The target is a UTRA domain-containing protein from Hyphomicrobiales.

Target sequence: MPVEIDRPVAGDEVVLLERTTPQRYREWLIALTGGIEGVPAEIRNRIPAPEEELKTLLARMLPGDELWLARSRRFEPTALIGNRGIAVVRNGHAVWYRIGMHH

Starting nanobody, numbered sequentially along its chain: QVQLVETGGGLVQAGGSLRLSCAASGRTFSLYSMAWFRQAPGTEREFVALITRGGKTFYADSVKGRFVISRDNDKNMAYLQMNSLKSEDTAIYYCGAVRIDVFYLAYSTKVYDYWGQGTQVTVSS

This is the structural model for those sequences.
Amino acid sequence: MPVEIDRPVAGDEVVLLERTTPQRYREWLIALTGGIEGVPAEIRNRIPAPEEELKTLLARMLPGDELWLARSRRFEPTALIGNRGIAVVRNGHAVWYRIGMHH
Amino acid sequence: QVQLVETGGGLVQAGGSLRLSCAASGRTFSLYSMAWFRQAPGTEREFVALITRGGKTFYADSVKGRFVISRDNDKNMAYLQMNSLKSEDTAIYYCGAVRIDVFYLAYSTKVYDYWGQGTQVTVSS
């Protein structure tokens, strides 16, 4: 079944922020959403490895590809516009994007 | 594209019961975990309950044992059965849809892709 979570993008549809890893992406999302201290232990004890959560995105990578933290080009968080996520970058351009959170 | 519409809100006496429904339009309902949040005047929208695609349920402590979340993927419906209602349950109730890859953040409104318009629940003493 096709996964609609990861979408192909042109390089100008998102703004690249910094190179990342699956672990740092998870940490970034946790920080942006207020932490996990209120999450029940039942859920916290079952969080998959960061690579497992991103496995379909990682499977799209070719040798030389990078992972980058990214945001939508249209981005006004105080007006609740835009999103943040993770991109696969190939030859300096975003080619795949997964939204992690909305503003 | 998914649209969510809540129904079933209303006025009920304390100790009573109410069942909320969330109807989803769109072809990808089964790909989402579904949640209920609520918002009383002057407060932030707070988590109530979550049901995963596979049927695992999670509840806020304040409603545990009184509320039951369920879903029917064939009908694209999610439900919240509310029993033993208290005046502090008075709020607008919203259903939301979140992808499975961020379910551990589902207590935050920021990870939800879609929301309904809300339905008012008022519990009188």
């Amino acid at each position: 079944m096709p996964v609609e979570i990861d979408r192909p993008v042109a390089g100008d549809e998102v703004v690249l922020l910094e190179r990342t890893t699956p672990q740092r992406y998870r940490e970034w999302l946790i920080a942006l959403t207020g932490g996990i201290e209120g999450v029940p232990a039942e859920i916290r004890n079952r969080i998959p490895a960061p690579e497992e959560e991103l496995k379909t995105l990682l499977a799209r990578m070719l040798p030389g590809d990078e992972l980058w933290l990214a945001r939508s080009r249209r981005f006004e968080p105080t007006a609740l516009i835009g999103n943040r996520g993770i991109a696969v970058v190939r030859n300096g351009h975003a080619v795949w994007y997964r939204i992690g959170m909305h503003h | 594209q998914v649209q969510l519409v809540e129904t079933g809100g209303g006025l009920v006496q304390a100790g009573g019961s109410l069942r909320l429904s969330c109807a989803a339009s769109g072809r990808t309902f089964s790909l989402y975990s579904m949640a209920w949040f609520r918002q009383a005047p002057g407060t932030e929208r707070e988590f109530v309950a979550l049901i995963t695609r596979g049927g695992k349920t999670f509840y806020a402590d304040s409603v545990k044992g009184r509320f039951v979340i369920s879903r029917d993927n064939d009908k694209n419906m999610a439900y919240l059965q509310m029993n033993s209602l208290k005046s502090e349950d008075t709020a607008i109730y919203y259903c939301g849809a979140v992808r499975i890859d961020v379910f551990y953040l589902a207590y935050s409104t920021k990870v939800y892709d879609y929301w309904g318009q809300g339905t008012q629940v008022t519990v009188s003493s």

The structures and binding outcomes described here were all predicted by computation, not measured.

## Trial 1: L31→V, F103→Q and Y107→F

The binder's L31, in CDR1, had no steady contact, while F103 and Y107, in CDR3, rested against target I43 and P40, respectively. For the three swaps versus the starting design, our first incumbent, the predicted advantage went to the incumbent.

The variant could not be placed reliably on the target. Polar glutamine may have been a poor partner for I43, but no single swap could be blamed.

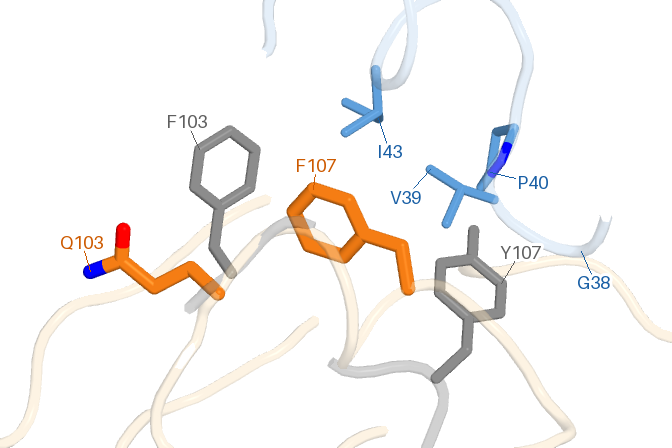
Y107→F and F103→Q near target G38, V39, P40 and I43, with old side chains gray, new ones orange and target residues blue. Only one of the repeated predictions is pictured each time, with dashes for its possible hydrogen bonds; the description keeps to bonds found in a majority of the models.

## Trial 2: S108→D

The binder's S108, in CDR3, only grazed target T33. If it became aspartate, the prediction went, the nanobody would bind worse.

No dependable binding arrangement emerged. So slight a contact seemed little to lose, suggesting that the added negative charge was the trouble.

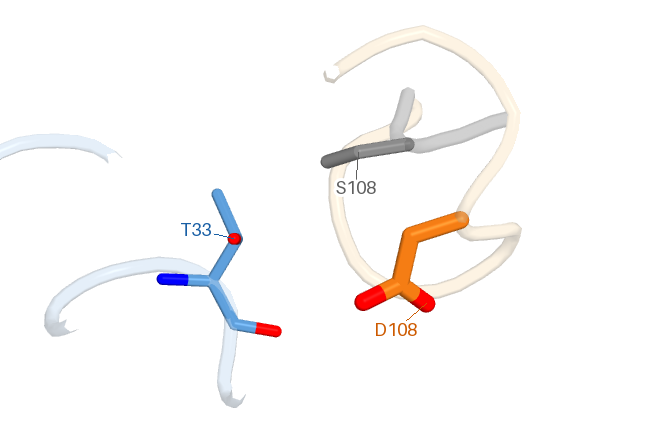
S108→D beside target T33.

## Trial 3: Y104→K

This trial examined lysine in place of CDR3's Y104, which nestled among target R26, I30, I47 and E53. Predicted binding was greatly diminished.

The modelled complex was too uncertain to read. Lysine might have paired with E53, but a positive charge beside R26 and the greasy isoleucines was probably costly.

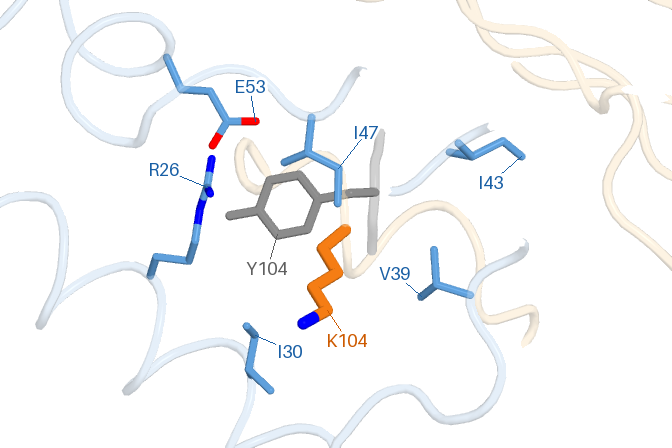
Y104→K among target R26, I30, V39, I43, I47 and E53.

## Trial 4: Y104→M

The same tyrosine, lying against target R26, I30, I47 and E53, became methionine. With this swap, predicted binding came out about equal to the incumbent's.

M104 kept all those partners except E53. The nanobody shifted, its F58 leaving target E42 and I43 while its D61 formed a salt bridge with target R46. An uncharged, hydrophobic chain could apparently stand in for the ring.

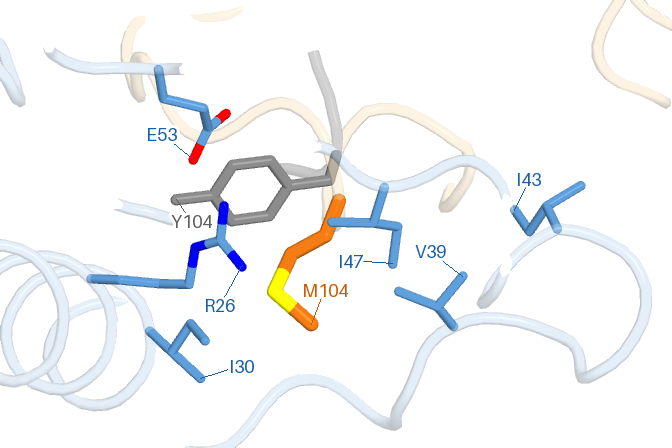
Y104→M among target R26, I30, V39, I43, I47 and E53.

## Trial 5: Y104→K, L105→I and D113→E

Alongside Y104 and its site around target I30 and I47, two other CDR3 residues changed: L105, which leaned on target L29 and I30, and D113, which hydrogen-bonded to target H102. Once all three swaps were in, predicted affinity was far lower.

There was no trustworthy model of the complex. Y104→K had done comparable damage alone, so little could be learned about its conservative companions.

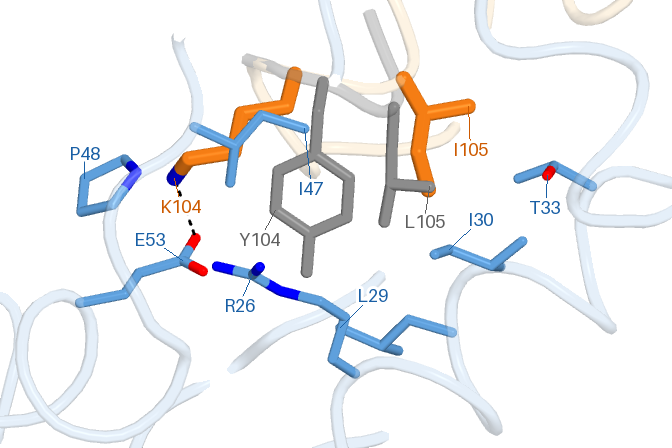
Y104→K and L105→I with target R26, L29, I30, T33, I47, P48 and E53.

## Trial 6: Y104→Q, Y107→F and K110→F

The binder's Y104 filled its site by target I30 and I47, and Y107 touched target P40. K110, also in CDR3, lay along target T33 and M101, hydrogen-bonding to the backbone of L32 and, through its own backbone, to that of H102. Swapped into the incumbent, the trio severely impaired predicted binding.

The variant found no convincing placement. A polar amide among the isoleucines and the removal of a well-connected lysine were both plausible causes.

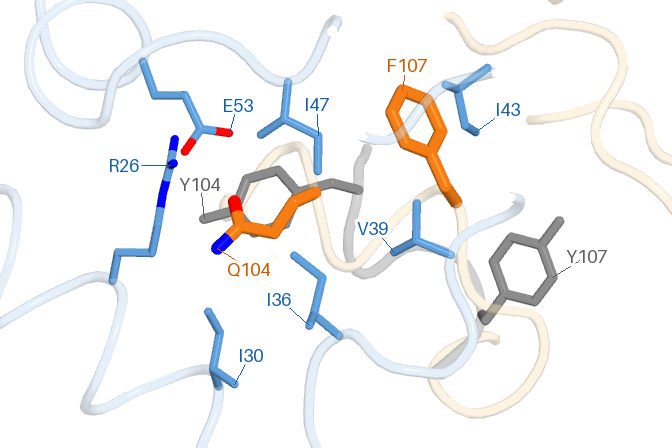
Y104→Q and Y107→F with target R26, I30, I36, V39, I43, I47 and E53.

## Trial 7: F58→Y

The binder's F58, in CDR2, sat against E42 and I43 on a target helix. Tyrosine versus the incumbent was a predicted tie.

Y58 made no lasting contact. As the nanobody moved, its Y104 gained hydrogen bonds to target R26 and E53, while its R99 let go of target I5 and I99. Gains and losses may have cancelled.

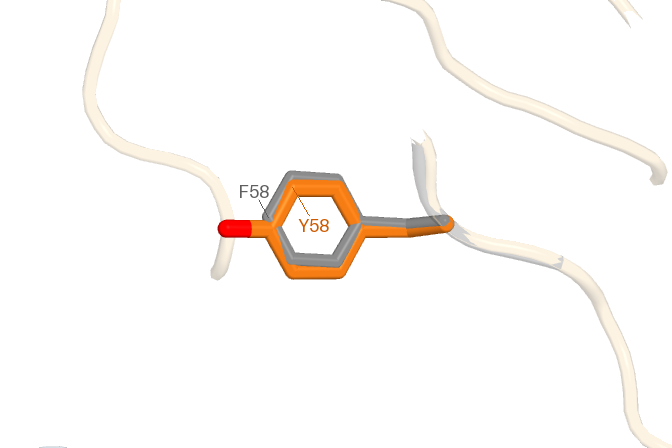
F58→Y, with the earlier binder superposed on the variant's pose and no target residue close enough to draw.

## Trial 8: V98→L, Y104→W and V111→P

In CDR3, V98 had no steady partner, Y104 met target R26, I30, I47 and E53, and V111 brushed target T33 and G100. If all three were swapped, the binder was expected to bind about equally well.

L98 and P111 made no steady contact. In a shifted complex, W104 kept the tyrosine's neighbors, hydrogen-bonded to E53 and reached target I36, while binder F58 came away from its helix. The site seemed to have room for a larger ring. The starting design remained the incumbent.

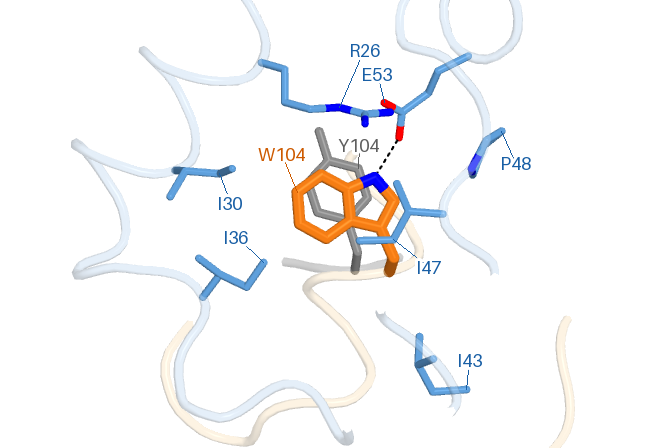
Y104→W among target R26, I30, I36, I43, I47, P48 and E53.

## Trial 9: K110→W

Here tryptophan was tested in place of the binder's K110, which touched target T33 and M101 and hydrogen-bonded to the backbone at L32 and H102. Predicted binding was diminished.

The variant's position was uncertain. Tryptophan lacks lysine's flexible, charged tip and may have crowded the backbone pairing, a reading consistent with trial 6, which also put a ring here.

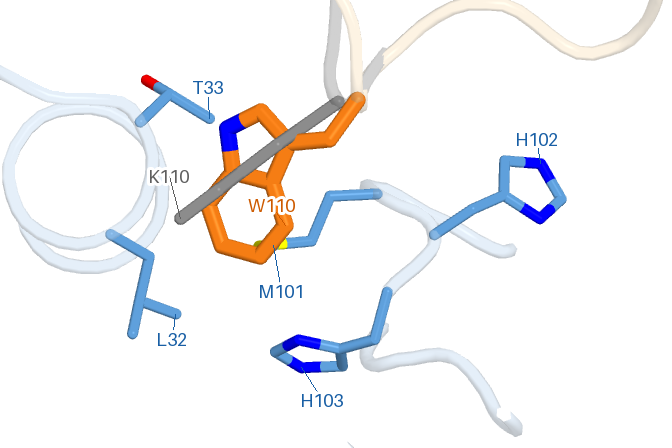
K110→W near target L32, T33, M101, H102 and H103, with the variant superposed on the earlier design's pose.

## Trial 10: Y104→A

This swap removed the binder's ring from between target R26, I30, I47 and E53. With alanine, computed binding came out roughly level with the incumbent's.

A104 touched only I47, but the nanobody resettled, bringing its L31 against target H102 and its I100 against target L29. Those contacts may have compensated. Position 104 appeared to care more about nonpolar character than size.

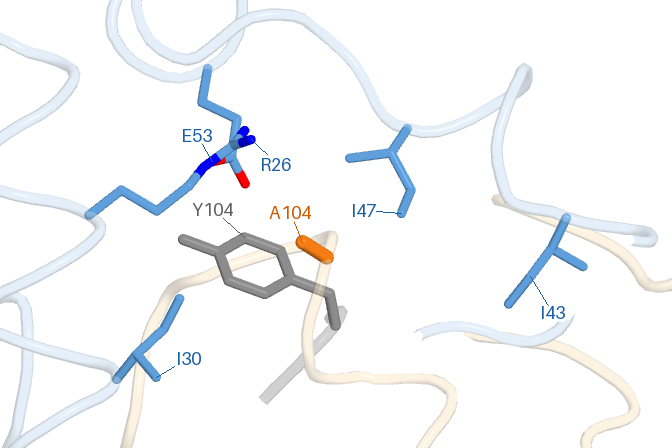
Y104→A with target R26, I30, I43, I47 and E53.

## Trial 11: Y107→G

The binder's Y107 rested on P40, in a target loop. Once glycine replaced it, predicted affinity was essentially unchanged.

G107 had no steady contact, and nothing new appeared elsewhere. The ring probably contributed little in this arrangement.

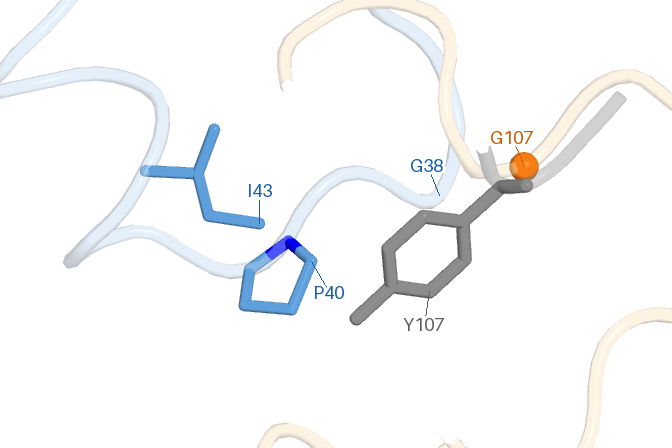
Y107→G near target G38, P40 and I43.

## Trial 12: K56→N, V98→T and Y104→W

The binder's K56, in CDR2, sat near the like charge of target R46. V98 had no regular partner, and Y104 occupied its site around target I30 and I47. Introduced together, the swaps did not appreciably alter predicted binding.

The charge clash vanished as the binder shifted, N56 skimmed target V3, and T98 stayed unengaged. W104 again reached target I36 and hydrogen-bonded to E53. Losses, including binder F58's hold on target E42 and I43, may have offset these gains.

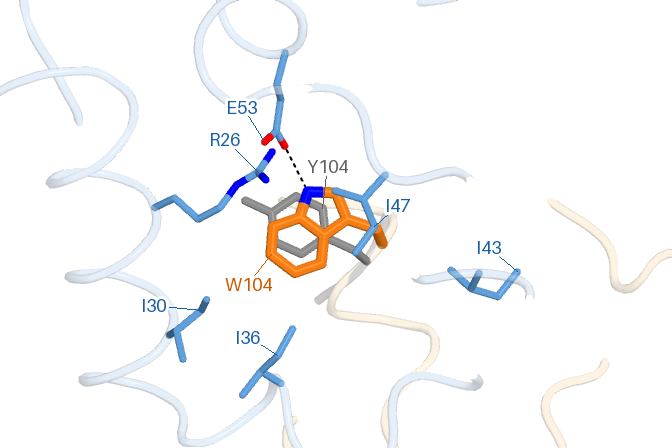
Y104→W with target R26, I30, I36, I43, I47 and E53.

## Trial 13: L105→V

The binder's L105 lay on L29 and I30 of a target helix. Between valine and the incumbent, the prediction was a draw.

In a shifted complex, V105 kept I30 and traded L29 for target I36, while binder I100 took over at L29. This greasy patch seemed to accept either aliphatic side chain. No swap had yet been kept.

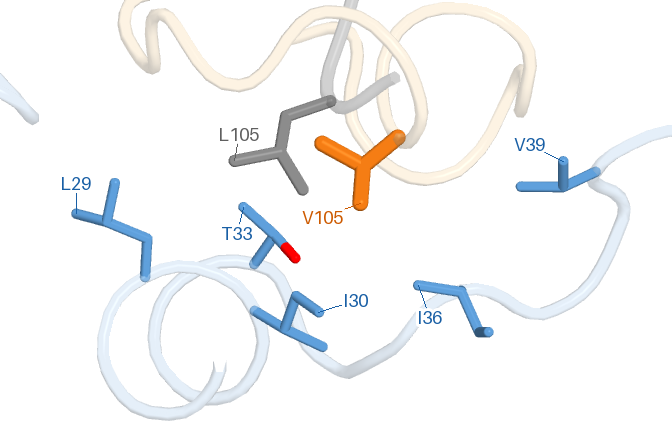
L105→V among target L29, I30, T33, I36 and V39.

## Trial 14: D113→R

The binder's D113 hydrogen-bonded to H102, on a target strand. If its charge was reversed with arginine, the nanobody was predicted to bind better.

R113 lay against target L80 instead, plausibly using the hydrocarbon stretch that aspartate lacks. The whole binder moved: its F47 met target I43, and T57 and F58 engaged target R46, while K56 escaped that arginine's charge. The benefit may have come as much from this repositioning as from the new contact. The variant became the incumbent.

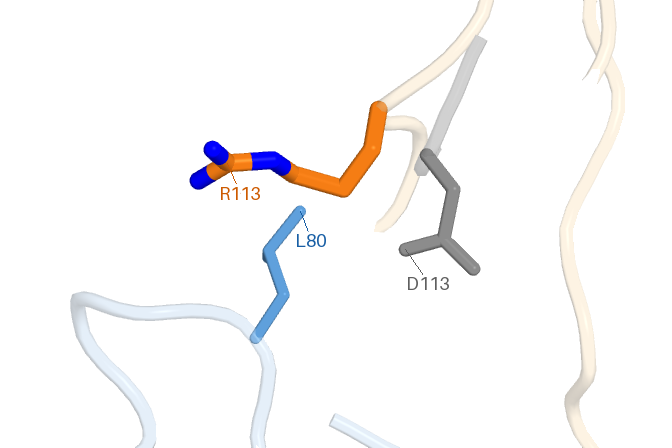
D113→R beside target L80, with the earlier binder superposed on the variant's pose.

## Trial 15: F103→L, Y107→F and S108→R

This trial examined three CDR3 swaps. In the incumbent, F103 touched target I43, R46, I47 and P48. Y107 covered target G38, V39 and P40 and hydrogen-bonded to T33, which binder S108 also touched. Predicted binding was enhanced.

L103 kept only I43, and F107 settled on the hydrophobic V39, P40 and I43. R108 stretched along target G34 and G35 to form a salt bridge with E37, an acidic neighbor that might also explain why aspartate fared poorly in trial 2. Binder D101 gained contacts along target G100 to H102, though the recent F47 contact and the T57 and F58 links to R46 disappeared.

The salt bridge was an appealing explanation, but no swap was isolated. All three were carried forward.

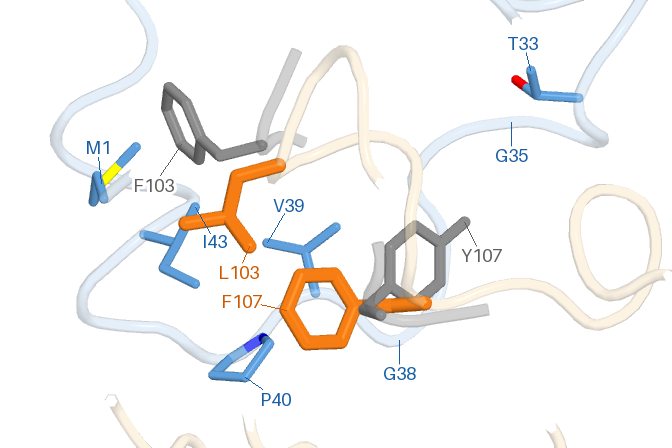
Y107→F and F103→L with target M1, T33, G35, G38, V39, P40 and I43.

## Trial 16: F58→L

The binder's F58 now touched only target I43. With leucine there, predicted binding came out far weaker than the incumbent's.

The complex could no longer be modelled with confidence. The contacts did not explain so large a drop, since earlier variants had lost this contact harmlessly. An aromatic ring, which tyrosine preserved, might support the nanobody's own structure. Phenylalanine stayed.

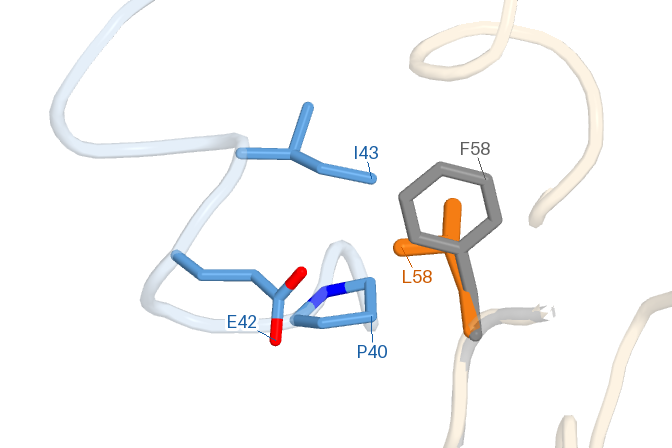
F58→L near target P40, E42 and I43, with the variant superposed on the earlier design's pose.

## What the target wants

The best design came from trial 15 and carried F103→L, Y107→F, S108→R and D113→R. It was predicted to bind far better than the start, with moderate confidence in the modelled interface.

Final sequence: QVQLVETGGGLVQAGGSLRLSCAASGRTFSLYSMAWFRQAPGTEREFVALITRGGKTFYADSVKGRFVISRDNDKNMAYLQMNSLKSEDTAIYYCGAVRIDVLYLAFRTKVYRYWGQGTQVTVSS

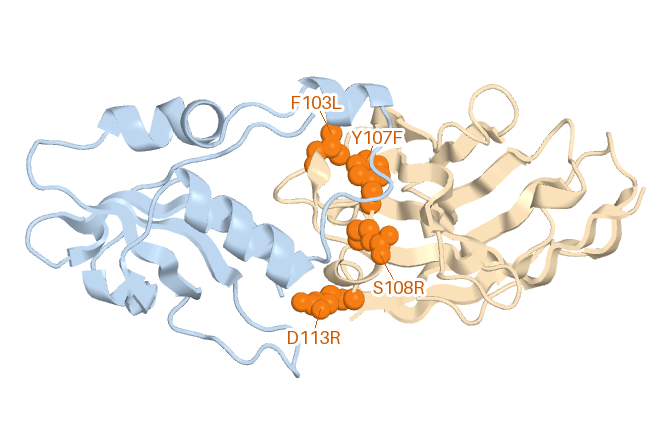
The final complex, with the target pale blue, the binder pale orange and side chains that differ from the start as orange spheres.

The predictions favored an interface carried by CDR3, with hydrophobic residues at binder positions 103, 104, 105 and 107 covering target L29, I30, I36, V39, P40, I43 and I47. Size was negotiable on the starting background, although the final Y104 also supplied hydrogen bonds to target R26 and E53.

Around that core, they favored long, basic side chains on the binder: R108 toward target E37, K110 against L32 and T33, and R113 against L80 and hydrogen-bonded to H103. Of the kept swaps, only D113→R was tested alone. Binder R99 and D101 held target H102, framework K64 paired with target E42, and the aromatic F58 sat on target I43.

The predictions argued against lysine at binder position 104, aspartate at 108, tryptophan at 110 and leucine at 58. Glutamine at 103 or 104 and phenylalanine at 110 were also suspect, though they appeared only in combination.